Scientist: The target is 7,8-dihydroneopterin aldolase from a Clostridiales bacterium: MDKIVLKNMRFRSFSGVLSEEKAEGQNFVVTLTLELKEIPGCRTDKLSDTVDYGKVFAMTKEYVEHTSCDLIEYMAENIIIRIMRCFSLVERITCEIQKPTAPIDGDFDYMSVIIGRTRQELEPVL

The starting design is a nanobody: EVQLVESGGGLVQAGGSLRLSCVASGITLGYNELAWYRQPPGNERDWVATILGDVTVEADSVKGRFTVSRDNAKNTLYLQMNSLEPEDTATYYCWDLDNQIWGQGTLVTVSS

In silico complex, binder last:
């Protein structure tokens, strides 16, 4: 499987369980790994023969910045579903969402979830 | 009650244009993720285009020919279809992803 990676996209969102998170917002770091059986653009040099990662970035940005959900697991699942619906060449997506400023007392770099889904697993909701 | 109602379909010659409308009632389209799908005769429903905020994404088969847009003042989603081909013949549906609501569909027939 060939991969297209959108690494460490940084967005601000009002998502989170706590009322302060929903009122103040916080920064999230999103990494998407898109897996394709092949990328025909490797042979044709045409944008129409690959996944336009500029559009993937723009859709992810728009969703994350305007959603208000409780769980980053839910956010990751919904990002994956939305990208799968629009980019039929993609067979599997892995989405990591980091919360570097998670409101947890302690010494850590970030809290994160990593969610992976295949097109087959998502077929009932696509 | 919440409804999406498509209009603007019809019979058009290949190379022609149509603009489809999808008017929402009972909800405000606002920032909802909205999409157009189409169902060719005897086939499954296929994705055509999506709009989320100001971001649009079109299926490869219609890219450069179809443009999705919204007018929030009129609570309406549009699909401008140019350079129509017989393969574009289908019933076109609008879909509000956030509310999980489909319209009833409008038939587009493209003759050669």
């Amino acid at each position: 499987m060939d991969k297209i990676v959108l690494k460490n996209m940084r967005f601000r969102s009002f998502s989170g369980v706590l009322s302060e998170e929903k009122a103040e917002g916080q920064n999230f770091v999103v990494t998407l790994t898109l897996e394709l059986k092949e990328i025909p653009g490797c042979r044709t040099d045409k944008l129409s023969d690959t996944v336009d990662y500029g559009k993937v970035f723009a859709m992810t940005k728009e969703y994350v910045e305007h959603t208000s959900c409780d769980l980053i697991e839910y956010m990751a699942e919904n990002i994956i579903i939305r990208i799968m619906r629009c980019f039929s060449l993609v067979e599997r997506i892995t989405c990591e969402i980091q919360k570097p400023t998670a409101p947890i007392d302690g010494d850590f770099d970030y809290m994160s979830v990593i969610i992976g889904r295949t097109r087959q697993e998502l077929e009932p909701v696509l | 009650e919440v409804q999406l109602v498509e209009s603007g379909g019809g019979l058009v010659q290949a190379g022609g244009s149509l603009r489809l409308s999808c008017v929402a009632s009972g909800i405000t389209l606002g920032y909802n993720e909205l999409a157009w799908y189409r169902q060719p005769p005897g086939n499954e429903r296929d994705w055509v285009a999506t709009i989320l905020g100001d971001v649009t994404v079109e299926a490869d088969s219609v890219k450069g020919r179809f443009t999705v847009s919204r007018d929030n003042a009129k609570n309406t989603l549009y699909l401008q279809m140019n350079s129509l081909e017989p393969e574009d013949t289908a019933t076109y549906y609008c879909w509000d992803l956030d509310n999980q609501i489909w319209g009833q569909g409008t038939l587009v027939t493209v003759s050669s």

How does it sit, numbering each chain sequentially?

Colleague: The structures and binding changes here are all computed, not measured. The nanobody lies against a mostly helical surface. In CDR1, its Tyr31 touches the target's Glu62 and hydrogen-bonds to His66, while its Glu33 forms a salt bridge with Arg82.

In CDR2, Leu52, Val55 and Val57 cover the target's Ala58, Met59, Glu62, Tyr63, Cys86 and Phe87, and Thr56 makes a backbone hydrogen bond with the target's Lys55. The binder's Trp47 and Thr50 also meet Cys86. In CDR3, Trp95 and Leu97 rest against the target's Arg85, and Asp98 pairs with Arg82.

Scientist: I need a binder at least as good as this one. Does p.Gly53Tyr in CDR2 clear that bar?

Colleague: No, it is predicted to fall short. The binder's Gly53 only grazes the target's Glu62. With a large aromatic ring there, the model finds no reliable placement for the nanobody, so there are no new contacts to interpret.

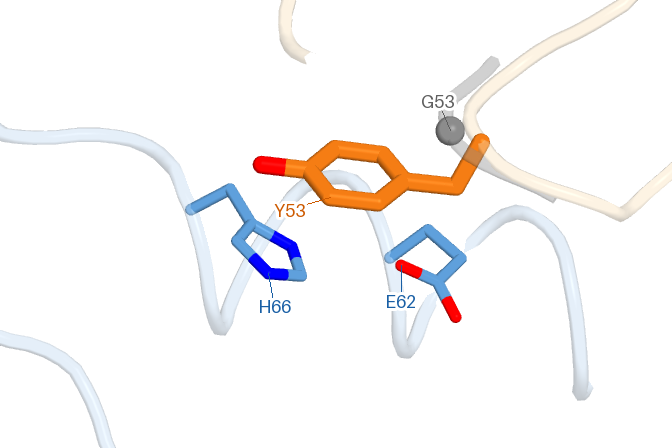
The binder's p.Gly53Tyr near Glu62 and His66, with the old residue gray, the new one orange and target residues blue. Here and below, any dashes link polar atoms that lie close in one sampled model; only those that persist from model to model count as bonds in the text.

Scientist: Should I expect p.Gly53Asn to boost binding?

Colleague: No, expect a decline. Asparagine is smaller and could donate a hydrogen bond to the target's Glu62, but its placement is also too uncertain to explain the result.

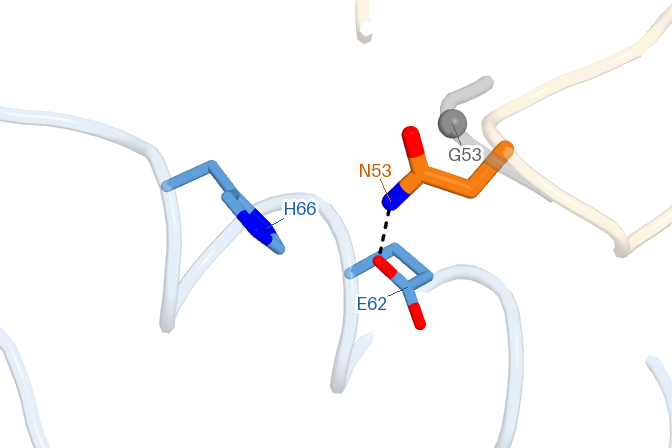
The binder's p.Gly53Asn near the target's Glu62 and His66.

Scientist: Is p.Leu97Phe in CDR3 an upgrade for binding?

Colleague: Yes, it's a predicted upgrade, and this design becomes the current lead. Phenylalanine lies against the target's Arg85 as leucine does, although the binder's Trp95 loses its contact with that arginine. A flat aromatic ring can make a cation–π interaction with arginine's charged end, which may explain the gain.

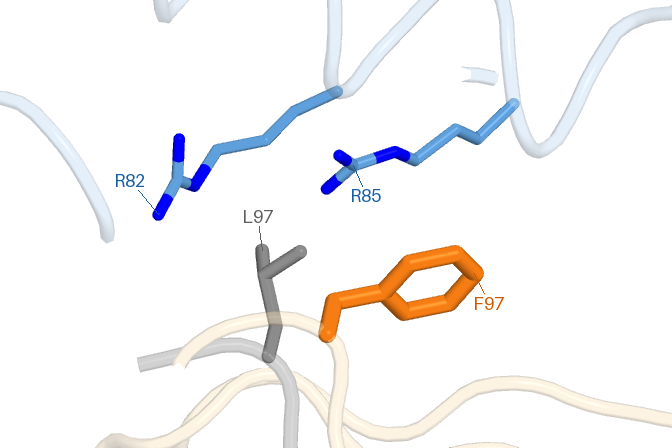
The binder's p.Leu97Phe with the target's Arg82 and Arg85.

Scientist: With Phe97 in place, does p.Gly53Leu reduce binding?

Colleague: Yes, the predicted reduction is large. Leucine reaches the target's Glu62 and His66 much more fully than glycine. However, the binder's Tyr31 stops resting against His66, and its Asp98 loses the salt bridge with Arg82. The new contacts may come at the expense of existing ones.

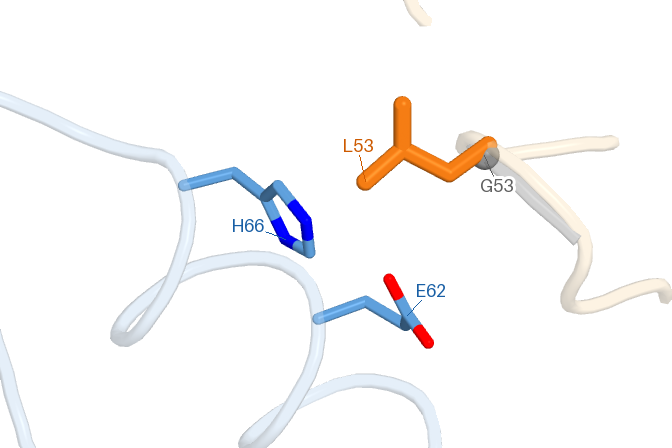
The binder's p.Gly53Leu beside the target's Glu62 and His66.

Scientist: Would p.Gly53Asn, this time on the current lead, bind weaker or stronger?

Colleague: Weaker, most likely. In this prediction asparagine does settle against the target's Glu62 and hydrogen-bonds to it, so the contacts don't explain the decline. Glycine allows backbone angles that other residues find costly, and the loop may benefit from that freedom.

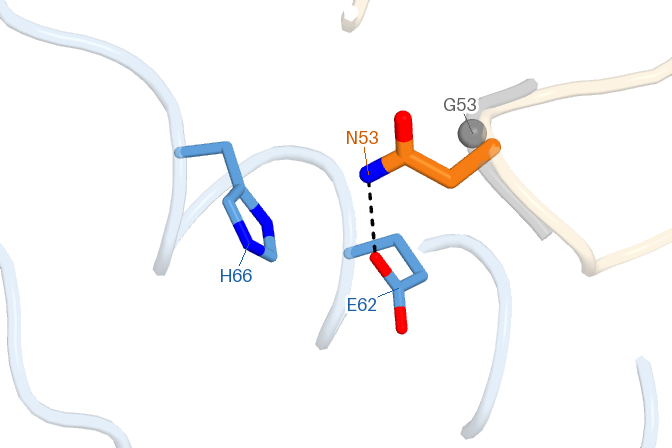
The binder's p.Gly53Asn with the target's Glu62 and His66.

Scientist: What does p.Gly53Tyr do to binding on the current lead?

Colleague: Nothing notable; predicted binding holds steady, and the lead keeps Gly53. The ring meets the target's Glu62 and His66. In exchange, the binder's Tyr31 loses its close fit against His66, Leu52 leaves Glu62, and Asp98 loses its bridge to Arg82. Leucine at 53 suffers similar losses and fares far worse, so neither these contacts nor size alone explains the difference.

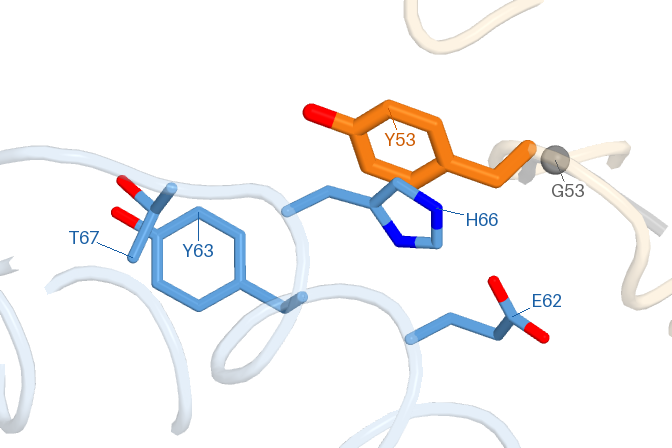
The binder's p.Gly53Tyr among the target's Glu62, Tyr63, His66 and Thr67.

Scientist: Does a design with p.Leu52Ile, p.Thr56Ile and p.Phe97Gln at least match the current lead?

Colleague: No, it falls far short in the prediction. In the lead, Leu52 meets the target's Glu62 and Tyr63, Thr56 bonds through the backbone with Lys55, and Phe97 covers Arg85. The mutations reshape the first side chain, make the second nonpolar and remove the third's ring. No dependable arrangement emerges, and the blame can't be divided.

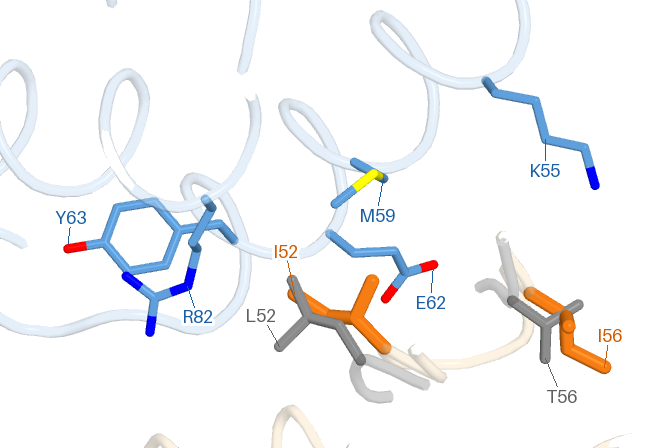
The binder's p.Leu52Ile and p.Thr56Ile with the target's Lys55, Met59, Glu62, Tyr63 and Arg82.

Scientist: Should I expect a boost from p.Tyr31Leu, p.Val57Leu and p.Phe97Tyr together?

Colleague: No, expect a steep decline. The binder's Leu31 still touches the target's His66 but cannot make tyrosine's hydrogen bond. Leu57 keeps valine's neighbors on the target, Lys55, Met59, Cys86 and Phe87, while Tyr97 stays on Arg85. The missing bond is the visible change, though either other mutation could contribute.

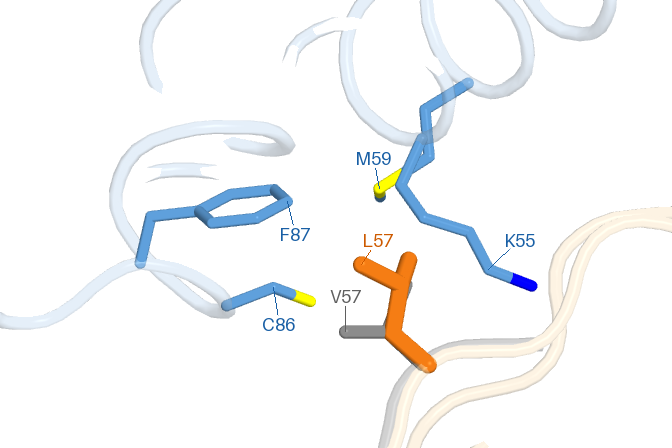
The binder's p.Val57Leu among the target's Lys55, Met59, Cys86 and Phe87.

Scientist: Is the combination of p.Tyr31Leu, p.Leu52Arg and p.Val55Met an upgrade?

Colleague: No, it's a large predicted downgrade, and the model cannot place the binder with any certainty. Tyr31's bonding group is gone, and a longer chain replaces the binder's Val55, which rests on the target's Ala58, Met59 and Glu62. Arginine at 52 also brings positive charge near the target's Arg82. Repulsion is plausible, but this design doesn't isolate it.

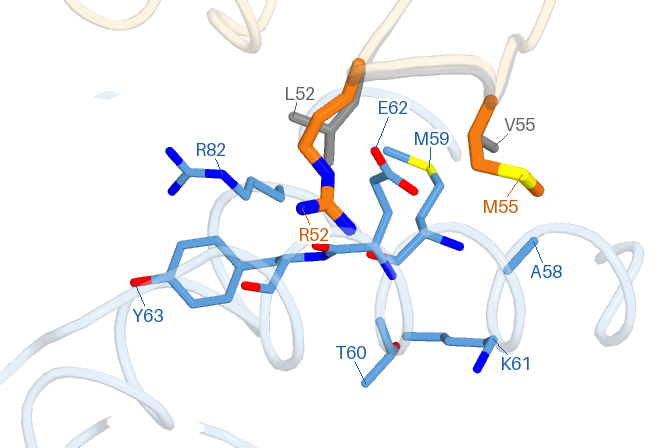
The binder's p.Leu52Arg and p.Val55Met, laid onto the earlier design's pose, near the target's Ala58, Met59, Glu62, Tyr63 and Arg82.

Scientist: Do p.Tyr31Arg, p.Leu52Tyr and p.Val55Phe together reduce binding?

Colleague: Yes, predicted binding drops sharply. The binder's Arg31 trades the hydrogen bond to the target's His66 for a salt bridge with Glu62. Tyr52 leaves Tyr63 and bonds to the backbone of Met59, while Phe55 extends to the target's Lys55.

Elsewhere, the binder's Asp54 gains a backbone hydrogen bond with Glu62, bringing like charges close, and its Asp60 meets the target's Ser48. The binder's Thr56 loses its bond with Lys55, and Val57 leaves Met59 and Phe87. The new interactions apparently don't compensate for the rearrangement.

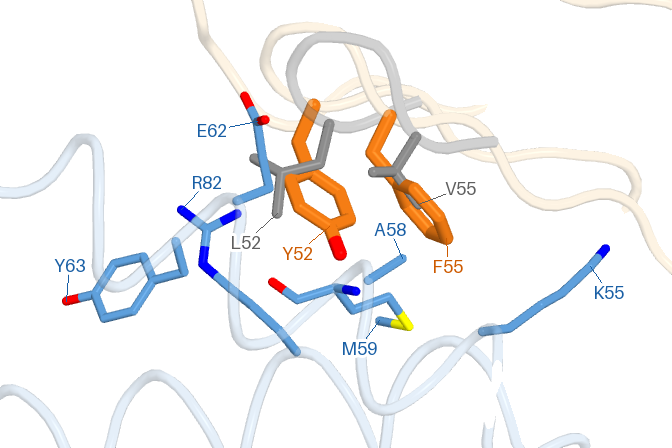
The binder's p.Val55Phe and p.Leu52Tyr with the target's Lys55, Ala58, Met59, Glu62, Tyr63 and Arg82.

Scientist: Would a design with p.Tyr31Asn, p.Thr50Ile and p.Leu52Val bind weaker than the current lead, or stronger?

Colleague: Weaker, by the prediction. The shorter Asn31 only brushes the target's Glu62 and His66, and Val52 scarcely reaches Glu62 and Arg82. Ile50 adds Arg85 to threonine's contact with Cys86. But the binder's Val57 leaves Met59 and Phe87, and Asp98 loses its bridge to Arg82. Together these changes suggest a looser fit.

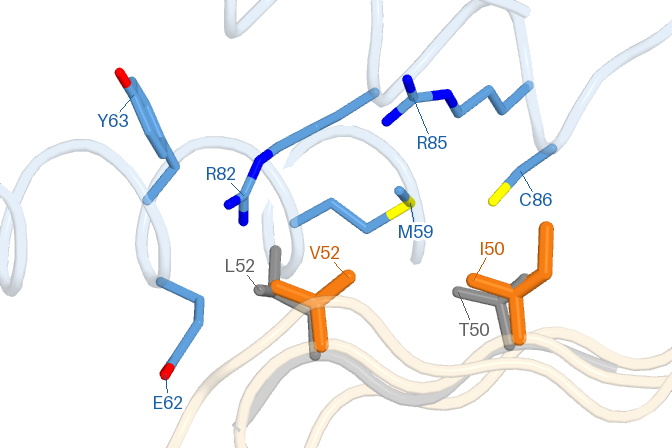
The binder's p.Leu52Val and p.Thr50Ile with the target's Met59, Glu62, Tyr63, Arg82, Arg85 and Cys86.

Scientist: What does p.Asp54Glu in CDR2 do to binding?

Colleague: Predicted binding stays about the same, so the lead keeps Asp54. Both residues make only glancing contact with the target's Glu62. The charge is unchanged, and the extra length seems to find nothing to engage.

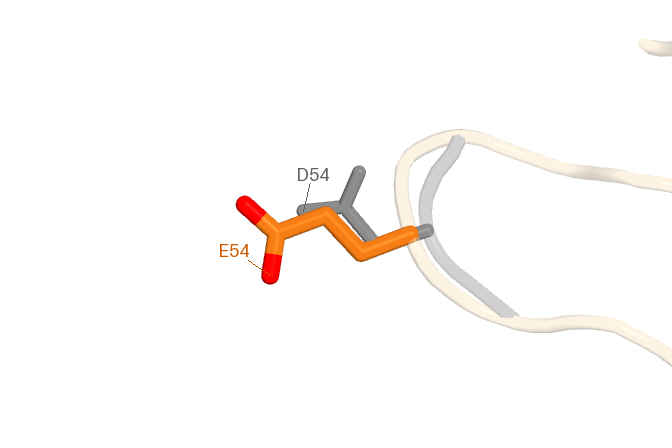
The binder's p.Asp54Glu, with no target residue close enough to be drawn.

Scientist: Does a design with p.Gly53Asp, p.Asp54Gly and p.Thr56Asn hold its own against the current lead?

Colleague: No, it is predicted to fall well short, and its placement is unresolved. Positions 53 and 54 both skim the target's Glu62 in the lead, while Thr56 bonds with Lys55. Shifting the glycine and the negative charge could reshape this loop or repel Glu62, but no single mutation can be held responsible.

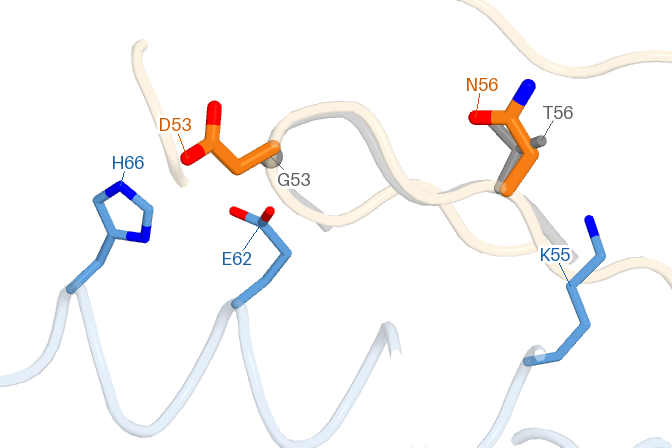
The binder's p.Gly53Asp and p.Thr56Asn near the target's Lys55, Glu62 and His66.

Scientist: Should I expect p.Tyr31Asn, p.Val55Ile and p.Phe97Asn to boost binding?

Colleague: No, expect a large decline. Small amides replace the rings that meet the target's His66 and Arg85, and isoleucine adds bulk over Ala58 and Met59. Losing both aromatic contacts is a plausible cause, though there is no trustworthy structure to check it against.

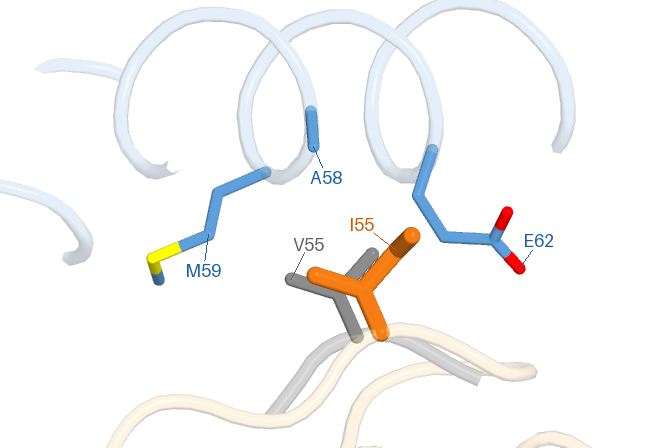
The binder's p.Val55Ile beside the target's Ala58, Met59 and Glu62.

Scientist: Is p.Val55Phe alone an upgrade?

Colleague: Yes, it's an upgrade in the prediction, and becomes the current lead. The ring keeps valine's contacts with the target's Ala58, Met59 and Glu62 and adds Lys55, so broader coverage of this helix may be what helps. Again the binder's Asp54 gains a backbone bond with Glu62 despite their like charges, Asp60 meets Ser48, and Val57 leaves Met59 and Phe87.

This time the binder's Thr56 keeps its bond. The earlier drop with Phe55 therefore probably comes from the accompanying Arg31, Tyr52 or both.

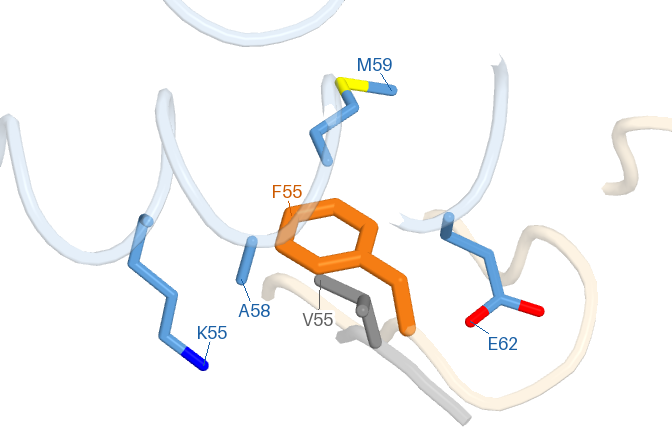
The binder's p.Val55Phe against the target's Lys55, Ala58, Met59 and Glu62.

Scientist: On that lead, do p.Leu52Glu, p.Phe55Val and p.Thr56Ser reduce binding?

Colleague: No, they increase predicted binding, and this design takes the lead. The binder's Leu52 touches the target's Tyr63, whereas Glu52 lies against Arg82 and forms a salt bridge with it. Asp98 loses its own bridge to that arginine. The restored Val55 gives up contact with the target's Lys55, Val57 regains Met59, and Ser56 preserves the backbone bond with Lys55. The new charge pairing is an attractive explanation, but the three mutations share the credit.

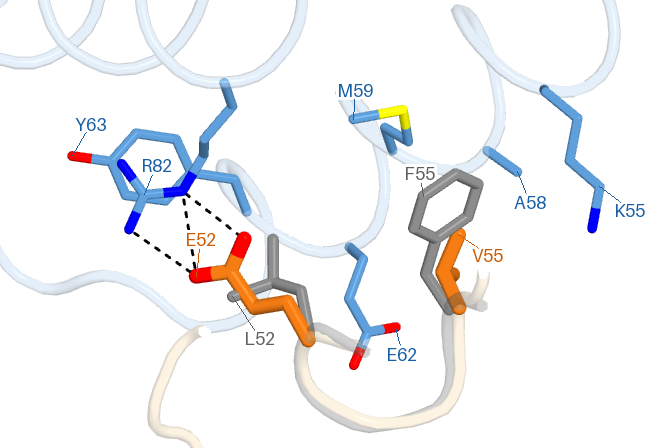
The binder's p.Phe55Val and p.Leu52Glu with the target's Lys55, Ala58, Met59, Glu62, Tyr63 and Arg82.

Scientist: Which design is best overall?

Colleague: That one, which carries p.Leu52Glu, p.Thr56Ser and p.Leu97Phe relative to the start: EVQLVESGGGLVQAGGSLRLSCVASGITLGYNELAWYRQPPGNERDWVATIEGDVSVEADSVKGRFTVSRDNAKNTLYLQMNSLEPEDTATYYCWDFDNQIWGQGTLVTVSS

Its predicted binding is far better than the starting design's, with moderate confidence in the interface. The binder's Glu33 now pairs with the target's Arg85 instead of Arg82, and Asp54 keeps its backbone bond with Glu62.

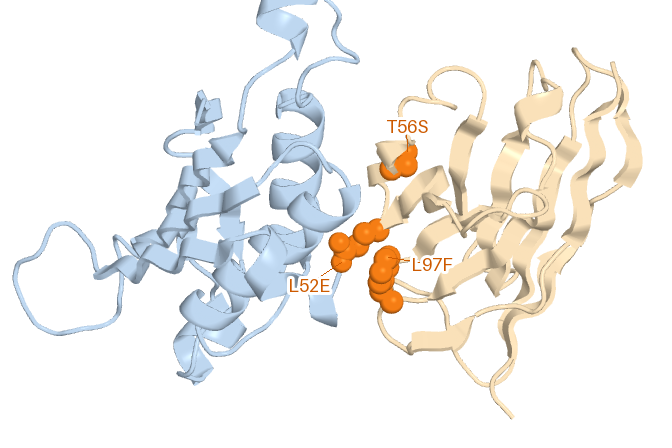
The whole final complex, with the target pale blue, the binder pale orange and side chains that differ from the start as orange spheres.

Scientist: So what does this target want from a binder?

Colleague: The predictions favor phenylalanine at binder position 97 against the target's Arg85, with acidic side chains at 33 and 52 facing Arg85 and Arg82. They favor nonpolar cover of the target's Ala58, Met59, Cys86 and Phe87, supplied by valine or phenylalanine at 55 and valine at 57, with Trp47 and Thr50 beside Cys86. Threonine or serine at 56 suits the backbone bond with the target's Lys55.

They also favor keeping the binder's Tyr31 hydrogen-bonded to His66. Every design replacing it fares worse, as do those with a polar amide at 97, though all carry other mutations too. Glycine remains the safest choice at 53, where leucine and asparagine lower predicted binding and tyrosine at best breaks even. Avoid adding contacts around the target's Glu62 that cost the binder its hold on His66 and Arg82.